# Mutations at the interface of a nanobody and a thioesterase domain

The target was a thioesterase domain-containing protein from Pseudomonadota, possibly a single domain of it: MSERFFEAIAAGKLPPPECAKTLGLEIIAYDLDAHTVELGFDGKPEFANPIGIVQGGFLSAMLDDCMGLASATMMNVGEFAPTLALNVQFHRPAKIGKLKGFGRVTMRGKEIFHLAGELFQDDKLVATANATSLFRKIAL

The starting binder was a nanobody (VHH): QVQLQESGGGLVQPGGSLRLSCAASGSTISNFLLGWYRQPPGKQREWVATIGLFGFTRYADSVKGRFAISRDNAKNTVYLQMNDLKPEDTAVYYCNADTYDSDSWGQGTQVTVSS

This is the structural model for those sequences.
Amino acid sequence: MSERFFEAIAAGKLPPPECAKTLGLEIIAYDLDAHTVELGFDGKPEFANPIGIVQGGFLSAMLDDCMGLASATMMNVGEFAPTLALNVQFHRPAKIGKLKGFGRVTMRGKEIFHLAGELFQDDKLVATANATSLFRKIAL
Amino acid sequence: QVQLQESGGGLVQPGGSLRLSCAASGSTISNFLLGWYRQPPGKQREWVATIGLFGFTRYADSVKGRFAISRDNAKNTVYLQMNDLKPEDTAVYYCNADTYDSDSWGQGTQVTVSS
Repeated sequence: MSERFFEAIAAGKLPPPECAKTLGLEIIAYDLDAHTVELGFDGKPEFANPIGIVQGGFLSAMLDDCMGLASATMMNVGEFAPTLALNVQFHRPAKIGKLKGFGRVTMRGKEIFHLAGELFQDDKLVATANATSLFRKIAL
Repeated sequence: QVQLQESGGGLVQPGGSLRLSCAASGSTISNFLLGWYRQPPGKQREWVATIGLFGFTRYADSVKGRFAISRDNAKNTVYLQMNDLKPEDTAVYYCNADTYDSDSWGQGTQVTVSS
């Protein structure tokens, strides 16, 4: 029987990927029935321009992680869902410092996840995103 | 400019419930971050809850599990369901609608929790 992705994380069996370390990703909460996640991130100084504004590409990566982990609420270890499209709207500049992000599966097709995400700093909305991803299963 | 009008406040006993409504006019709320704040007697205004454009909610620790924020973009309204009310929840409650370039507040509605 395949192990559920979040059961493996809870058991400490999955090392964090290097991209998660780069973004300072922390799993704050998840809901396996609603297929939602709440994540923490670090807006590090090396992500920022000279006036301290975090570049949008890094914010987009944080949102991609929010939505990717939301899809993982429906997956086993060895399954993955690479992003096909990522659409981000920036609402407010982000400064160096902590951010909080949310992801949700909005619809599930046979092969395609539809996803939404929101990113906050200091309880203000920084960015919103929608994505699609392709469910893949490693052949055994 | 969006204009906000709160309603649903009143006097309630400890353990009781109230539902606050905030009706918006002058603009749709669909592109706003919406929130509820409160000002207890003699204290500064404090954050209670927010709801994002896609419905993600956040709550102050003091109300988590007891309060629920929701939005109905079709009715141009945001709600705060308050359950298991306590005397320390006594305050004027304000609705807030926020975007990058605009920050609008209602006039407030009084909630009093007293035996």

The site lay mostly on target strands, which presented aromatic and aliphatic residues (F102, F120, L125) among charged ones (K100, R104, E118, K124). Adjoining loops contributed H91, R92, D122 and D123. Both chains are numbered sequentially, without an antibody numbering scheme.

All structures were computed, and the binding outcomes were derived from them rather than measured. Each design was made from, and compared with, the best one so far, called the template.

## F54I/F56D/T57G/D98S

Binder F54 lay against target E118, T128 and N130, while binder F56 covered a patch running across F102–R104 and A116–E118. Binder T57 had no steady contact, and D98 formed salt bridges with the target's R92 and K124. Predicted binding was reduced, and no reliable pose emerged. Placing an aspartate near target E118 was plausibly unfavourable, although no mutation was isolated.

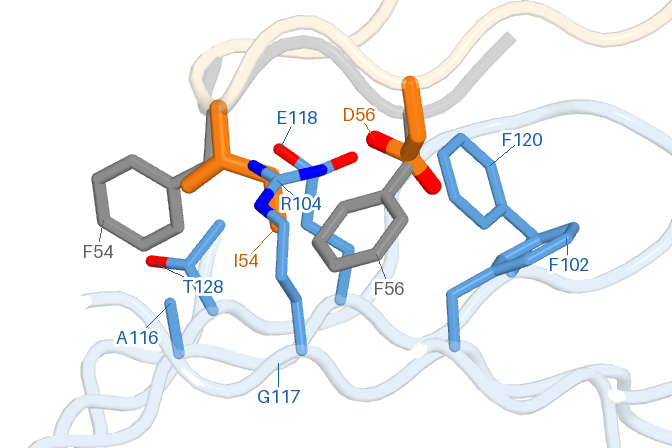
F56D and F54I laid onto the template's pose near target F102, R104 and E118, with old side chains in gray, new ones in orange and target residues in blue. Dashes in these pictures mark polar contacts in a single prediction; only those that persist from model to model count as bonds in the text.

## L33A

In the binder's CDR1, L33 rested on target F120 and K124. With alanine here, the nanobody was predicted to bind far better, and this design became the template. A33 touched target L125, and new hydrogen bonds joined binder Y37 and T50 to target D123, and the backbone of binder F56 to target E118. Binder L53 lost its packing on target L125, and F56 on A116. The leucine had probably been too bulky to let the surrounding surface settle.

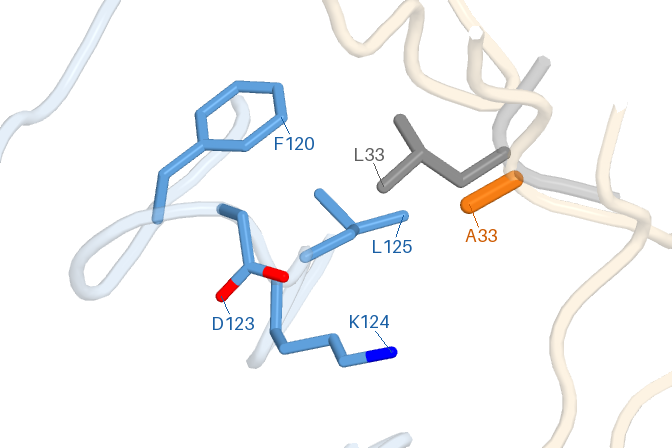
L33A beside target F120, D123, K124 and L125.

## G52M/L53F

Binder G52 only grazed target E118, F120 and L125, and the backbone of binder L53 hydrogen-bonded to E118. Enlarging both reduced predicted binding sharply and left no dependable pose. Where CDR2 ran this close to the target strand, there may have been no room for the added bulk.

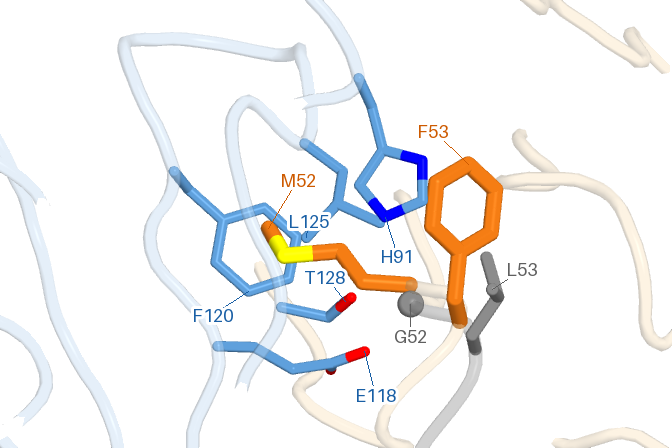
G52M and L53F laid onto the template's pose near target E118, F120 and L125.

## T50Y/G52V/F56V/R58W

Besides G52 and the broadly packed F56, this design replaced binder T50, which touched target F120 and bonded to the D123 backbone. Binder R58 lay along target K100, F102 and F120 and bonded to the D122 backbone. The design was predicted to bind far worse and could not be placed with confidence. Crowding around target F120 or loss of the F56 ring could have been responsible.

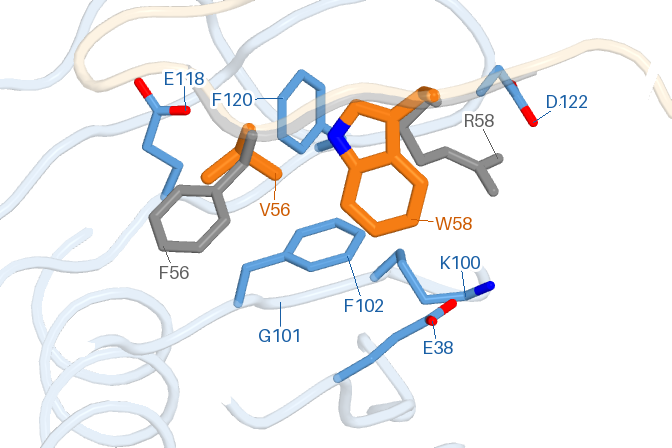
F56V and R58W laid onto the template's pose near target K100, F102 and F120.

## D98L/T99L/Y100L/D103N

In the binder's CDR3, D98 paired with target R92 and K124, the T99 backbone bonded to R92, Y100 lay on H91–P93, and D103 brushed K124. Predicted binding was greatly reduced, with no trustworthy pose. The removal of acidic groups facing basic target residues was a likely contributor.

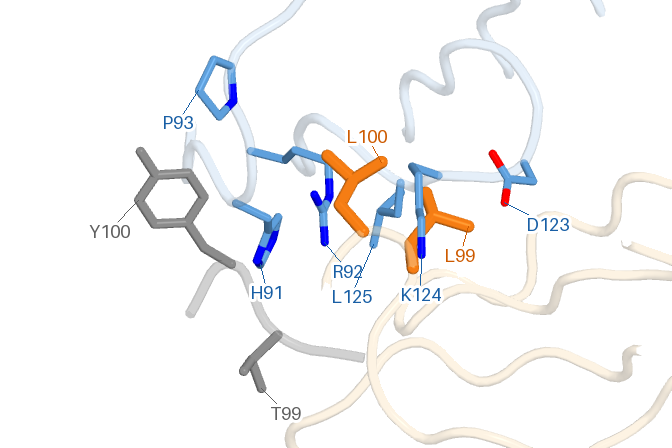
T99L and Y100L laid onto the template's pose near target H91, R92 and P93.

## D101G

Binder D101 had no consistent partner on the target. Its replacement by glycine left predicted binding essentially unchanged, and the template was kept. G101 skimmed target H91 and R92. Binder Y37 gained a hydrogen bond to target K124, and Y100 one to Q89. Meanwhile, binder D98 lost its salt bridge to target K124, and T99 and Y100 parted from R92. CDR3 appeared able to exchange contacts at little cost.

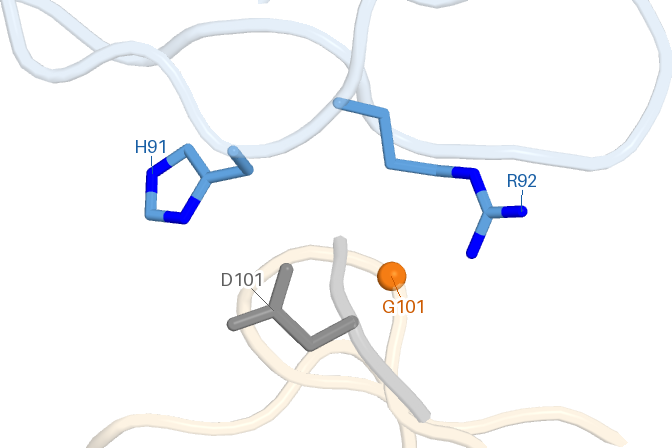
D101G near target H91 and R92, with the template laid onto the new pose.

## L53I/F54S/F56Y/Y100F

Binder L53, F54 and F56 all made backbone hydrogen bonds to target E118, with the two rings packed on the surrounding strands. Binder Y100 lay on target H91–P93. This combination was predicted to bind much worse and yielded no convincing pose. Serine would have removed most of the packing at 54, and tyrosine added a hydroxyl at 56, but their effects could not be separated.

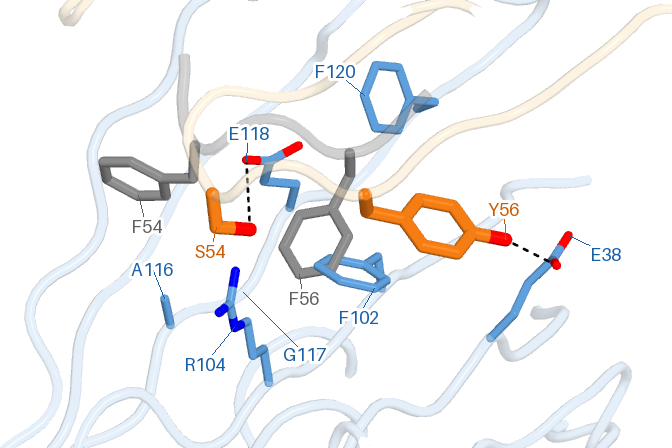
F54S and F56Y with target F102, R104, E118 and F120.

## G52L/L53V/G55R/Y100K

Binder G52 and G55 made glancing contact with target E118, to which the L53 backbone was bonded, and binder Y100 sat against target H91–P93. A large reduction in predicted binding followed, and the pose was uncertain. Every design that gave position 52 a side chain fared this way, suggesting a need for glycine, though each carried other mutations too.

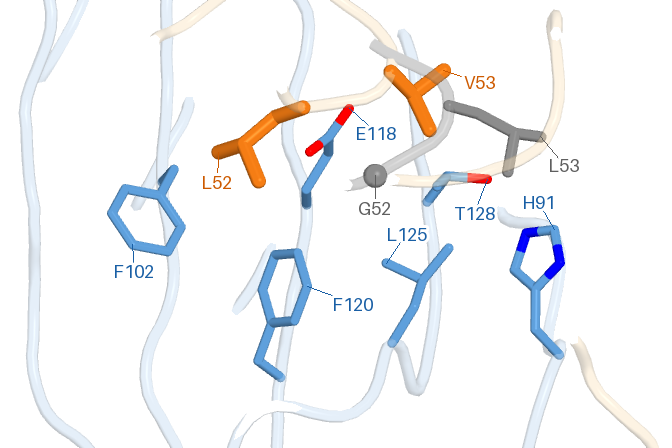
G52L and L53V near target E118, F120 and L125.

## Y100D

Here the binder tyrosine covering target H91, R92 and P93 was mutated alone. Predicted binding stayed about level, so the template stood. D100 found no steady partner, and the links from binder D98 to target K124 and from binder T99 to target R92 disappeared. Neither the ring nor these links seemed essential.

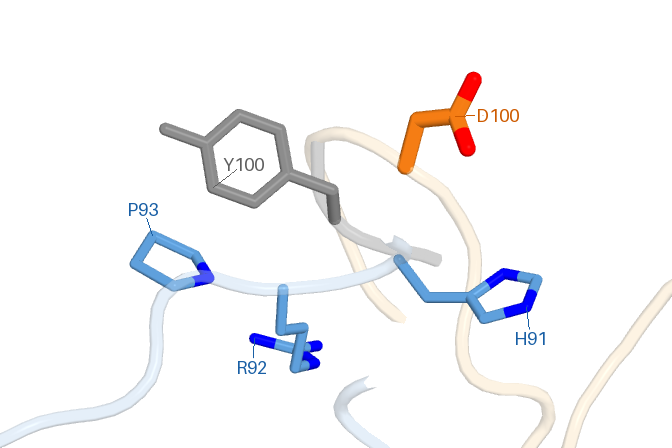
Y100D beside target H91, R92 and P93.

## G55Y/R58K/D98N/Y100K

On the binder, G55 grazed target E118, R58 spanned K100, F102 and F120, D98 paired with R92 and K124, and Y100 covered H91–P93. The design was predicted to bind worse. Binder Y55 still hardly met the target, and K58 kept the bond to target D122 but lost F102. Binder N98 made only a hydrogen bond to target R92, while the lysine at 100 skimmed F90 and H91. A more positive CDR3 probably suited this basic patch poorly.

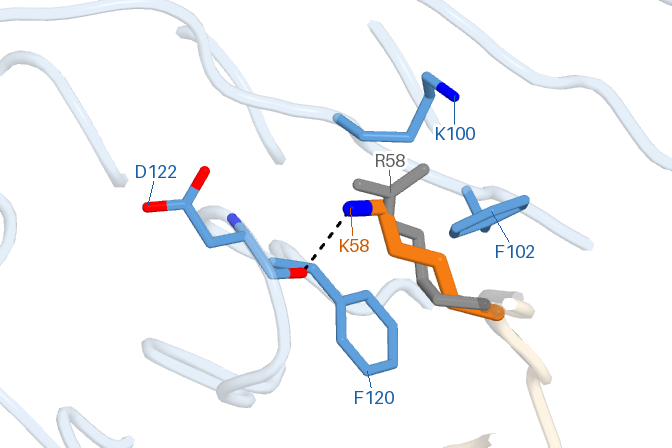
R58K with target K100, F102, F120 and D122.

## L53G

The steady contact of binder L53 was its backbone hydrogen bond to target E118. Removing the side chain greatly reduced predicted binding. That bond survived, and binder F54 gained packing on target A129, while binder T99 lost target R92 and Y100 lost R92 and P93. Similar CDR3 losses had been tolerated before, so the contacts did not explain the result. Glycine may have left CDR2 too flexible or a space unfilled.

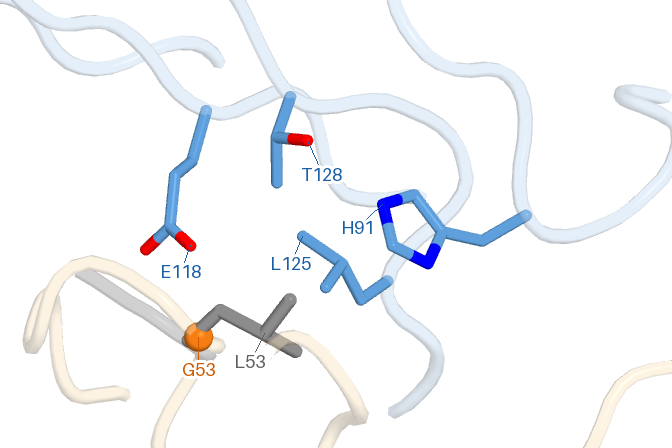
L53G near target H91, E118, L125 and T128.

## L53I/F54L/T99K/D101G

Binder L53 and F54 bonded through their backbones to target E118, and F54 also bonded to R104 and packed on E118, T128 and N130. Binder T99 bonded to target R92, whereas D101 had no steady contact. Predicted binding was improved, and all four mutations entered the template.

Binder I53 now packed on target H91, L125 and T128. L54 kept its backbone bonds and its packing on target E118 and T128, and binder F56 regained A116. In CDR3, K99 had no steady partner, G101 grazed target H91 and R92, Y100 traded R92 and P93 for Q89, and D98 lost its salt bridge to K124. Better CDR2 packing was a plausible cause, but L53I had also appeared in a poorly performing design and could not be credited alone.

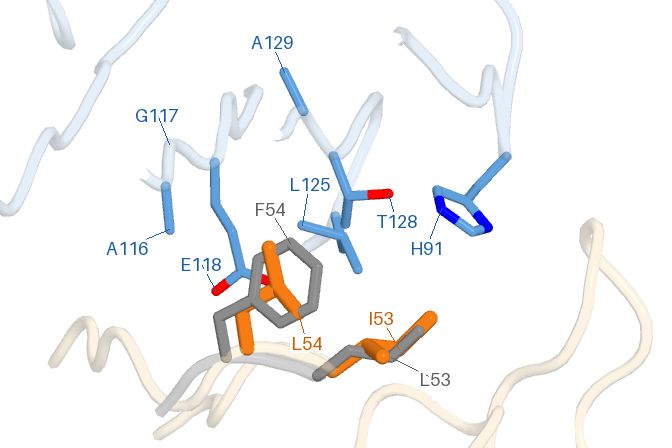
L53I and F54L with target H91, E118, L125 and T128.

## Y100D/D103E

In the new template, binder Y100 touched target Q89 and H91, and binder D103 formed a salt bridge with target K124. The double mutant was predicted to bind better and was carried forward. Binder D100 packed against and hydrogen-bonded to target H91, while the longer E103 reached both R92 and K124. Added negative charge and reach probably suited this basic patch. Y100D alone had been neutral, but on a different template, so the contributions remained unresolved.

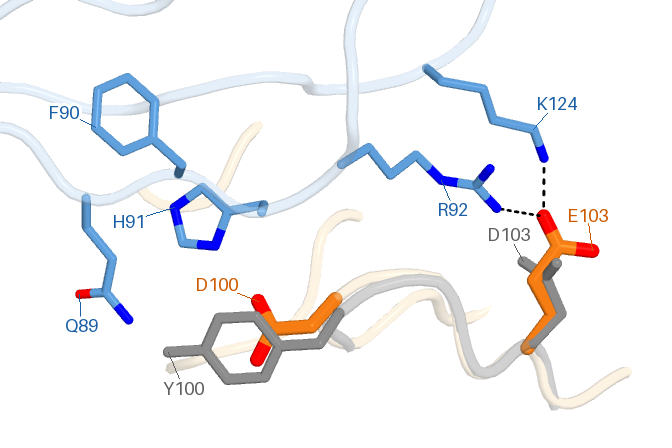
Y100D and D103E with target H91, R92 and K124.

## E103W

This mutation replaced the binder glutamate that bridged target R92 and K124. Predicted binding was reduced. The tryptophan packed on K124 but could form no salt bridge, and binder Y37 lost its hydrogen bond to that lysine. Charge pairing appeared to matter more here than a large nonpolar surface.

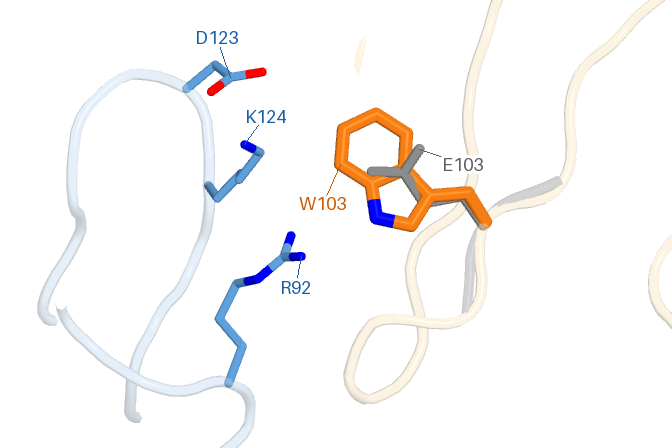
E103W near target R92, D123 and K124.

## T28S/S30I/R58A/S102V

Binder T28, S30 and S102 had no steady contacts. Binder R58 touched target F102, F120 and D122, but also brought its positive charge close to target K100. There was no appreciable change in predicted binding, and the template was retained. Of the new residues, only A58 met the target steadily, at F102. Binder I53 lost target T128, binder F56 lost F120, and binder K64 approached target K100. The arginine's contacts may have been largely offset by repulsion.

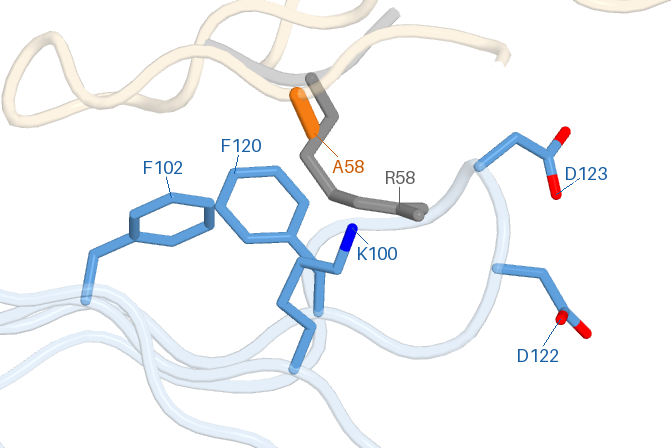
R58A with target K100, F102, F120 and D122.

## F56Y/T57D

Binder F56 covered target F102–R104, A116–E118 and F120, while binder T57 brushed F102. The pair was predicted to bind worse than the template. Y56 hydrogen-bonded to target E38 and kept F102, E118 and F120, but left G103, R104, A116 and G117. Binder D57 made no steady contact, R58 lost target F102, and the G55 backbone gained a bond to target E118. The hydroxyl may have drawn the ring out of its seat, although an effect of T57D could not be excluded.

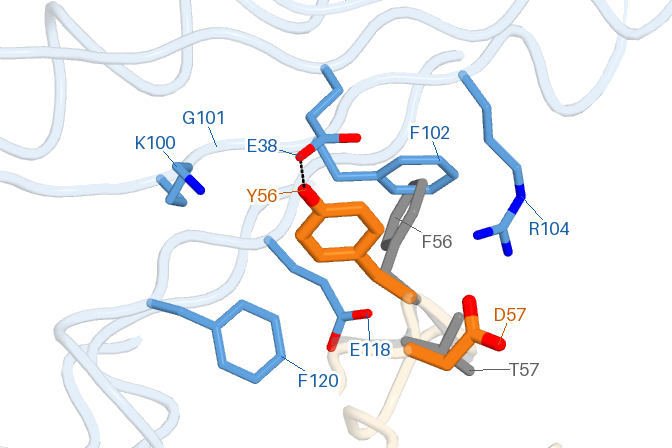
F56Y and T57D with target E38, F102, R104 and E118.

## G55F

Binder G55 made only marginal contact with target E118. With phenylalanine in its place, predicted binding was much the same, and the mutation was not adopted. F55 merely skimmed target R104 and E118, suggesting that its ring pointed largely away from the interface.

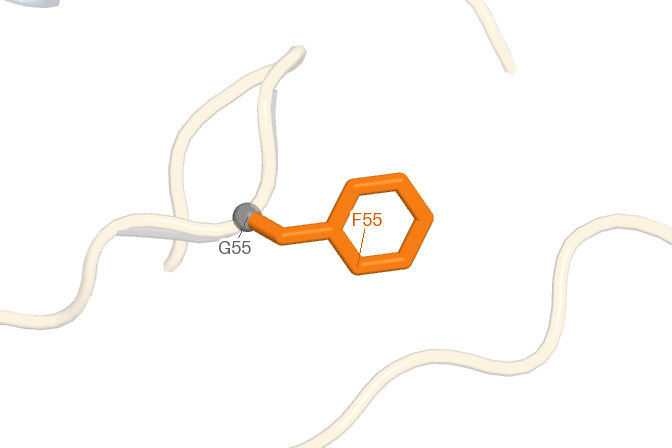
G55F, with no target residue close enough to be drawn.

## What the target favoured

The best design combined L33A/L53I/F54L/T99K/Y100D/D101G/D103E. It had a confidently modelled interface and was predicted to bind far better than the starting nanobody.

Its sequence was: QVQLQESGGGLVQPGGSLRLSCAASGSTISNFALGWYRQPPGKQREWVATIGILGFTRYADSVKGRFAISRDNAKNTVYLQMNDLKPEDTAVYYCNADKDGSESWGQGTQVTVSS

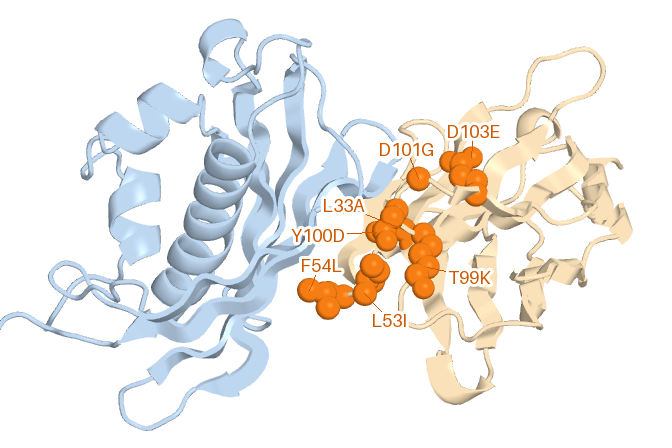
The final complex, with the target in pale blue, the binder in pale orange and side chains that differ from the start as orange spheres.

The predictions favoured a CDR2 held against the target strands by backbone hydrogen bonds to E118 and R104. The preferred binder residues were glycine at 52, aliphatic side chains at 53 and 54 against target L125 and T128, and phenylalanine at 56 between target F102 and E118. A small residue at binder position 33 gave the clearest single gain, apparently letting binder Y37 and T50 reach target D123. On the other side of the site, the predictions favoured acidic binder residues at 98 and 103 facing target R92 and K124, with aspartate at 100 fitting beside H91.

Binder positions 28, 30, 55, 58, 101 and 102 appeared more tolerant. The predictions argued most directly against leucine at 33, glycine at 53 and tryptophan at 103. On the weaker evidence of combined mutations, they also argued against adding a side chain at 52, replacing F56 or removing the negative charge at 98.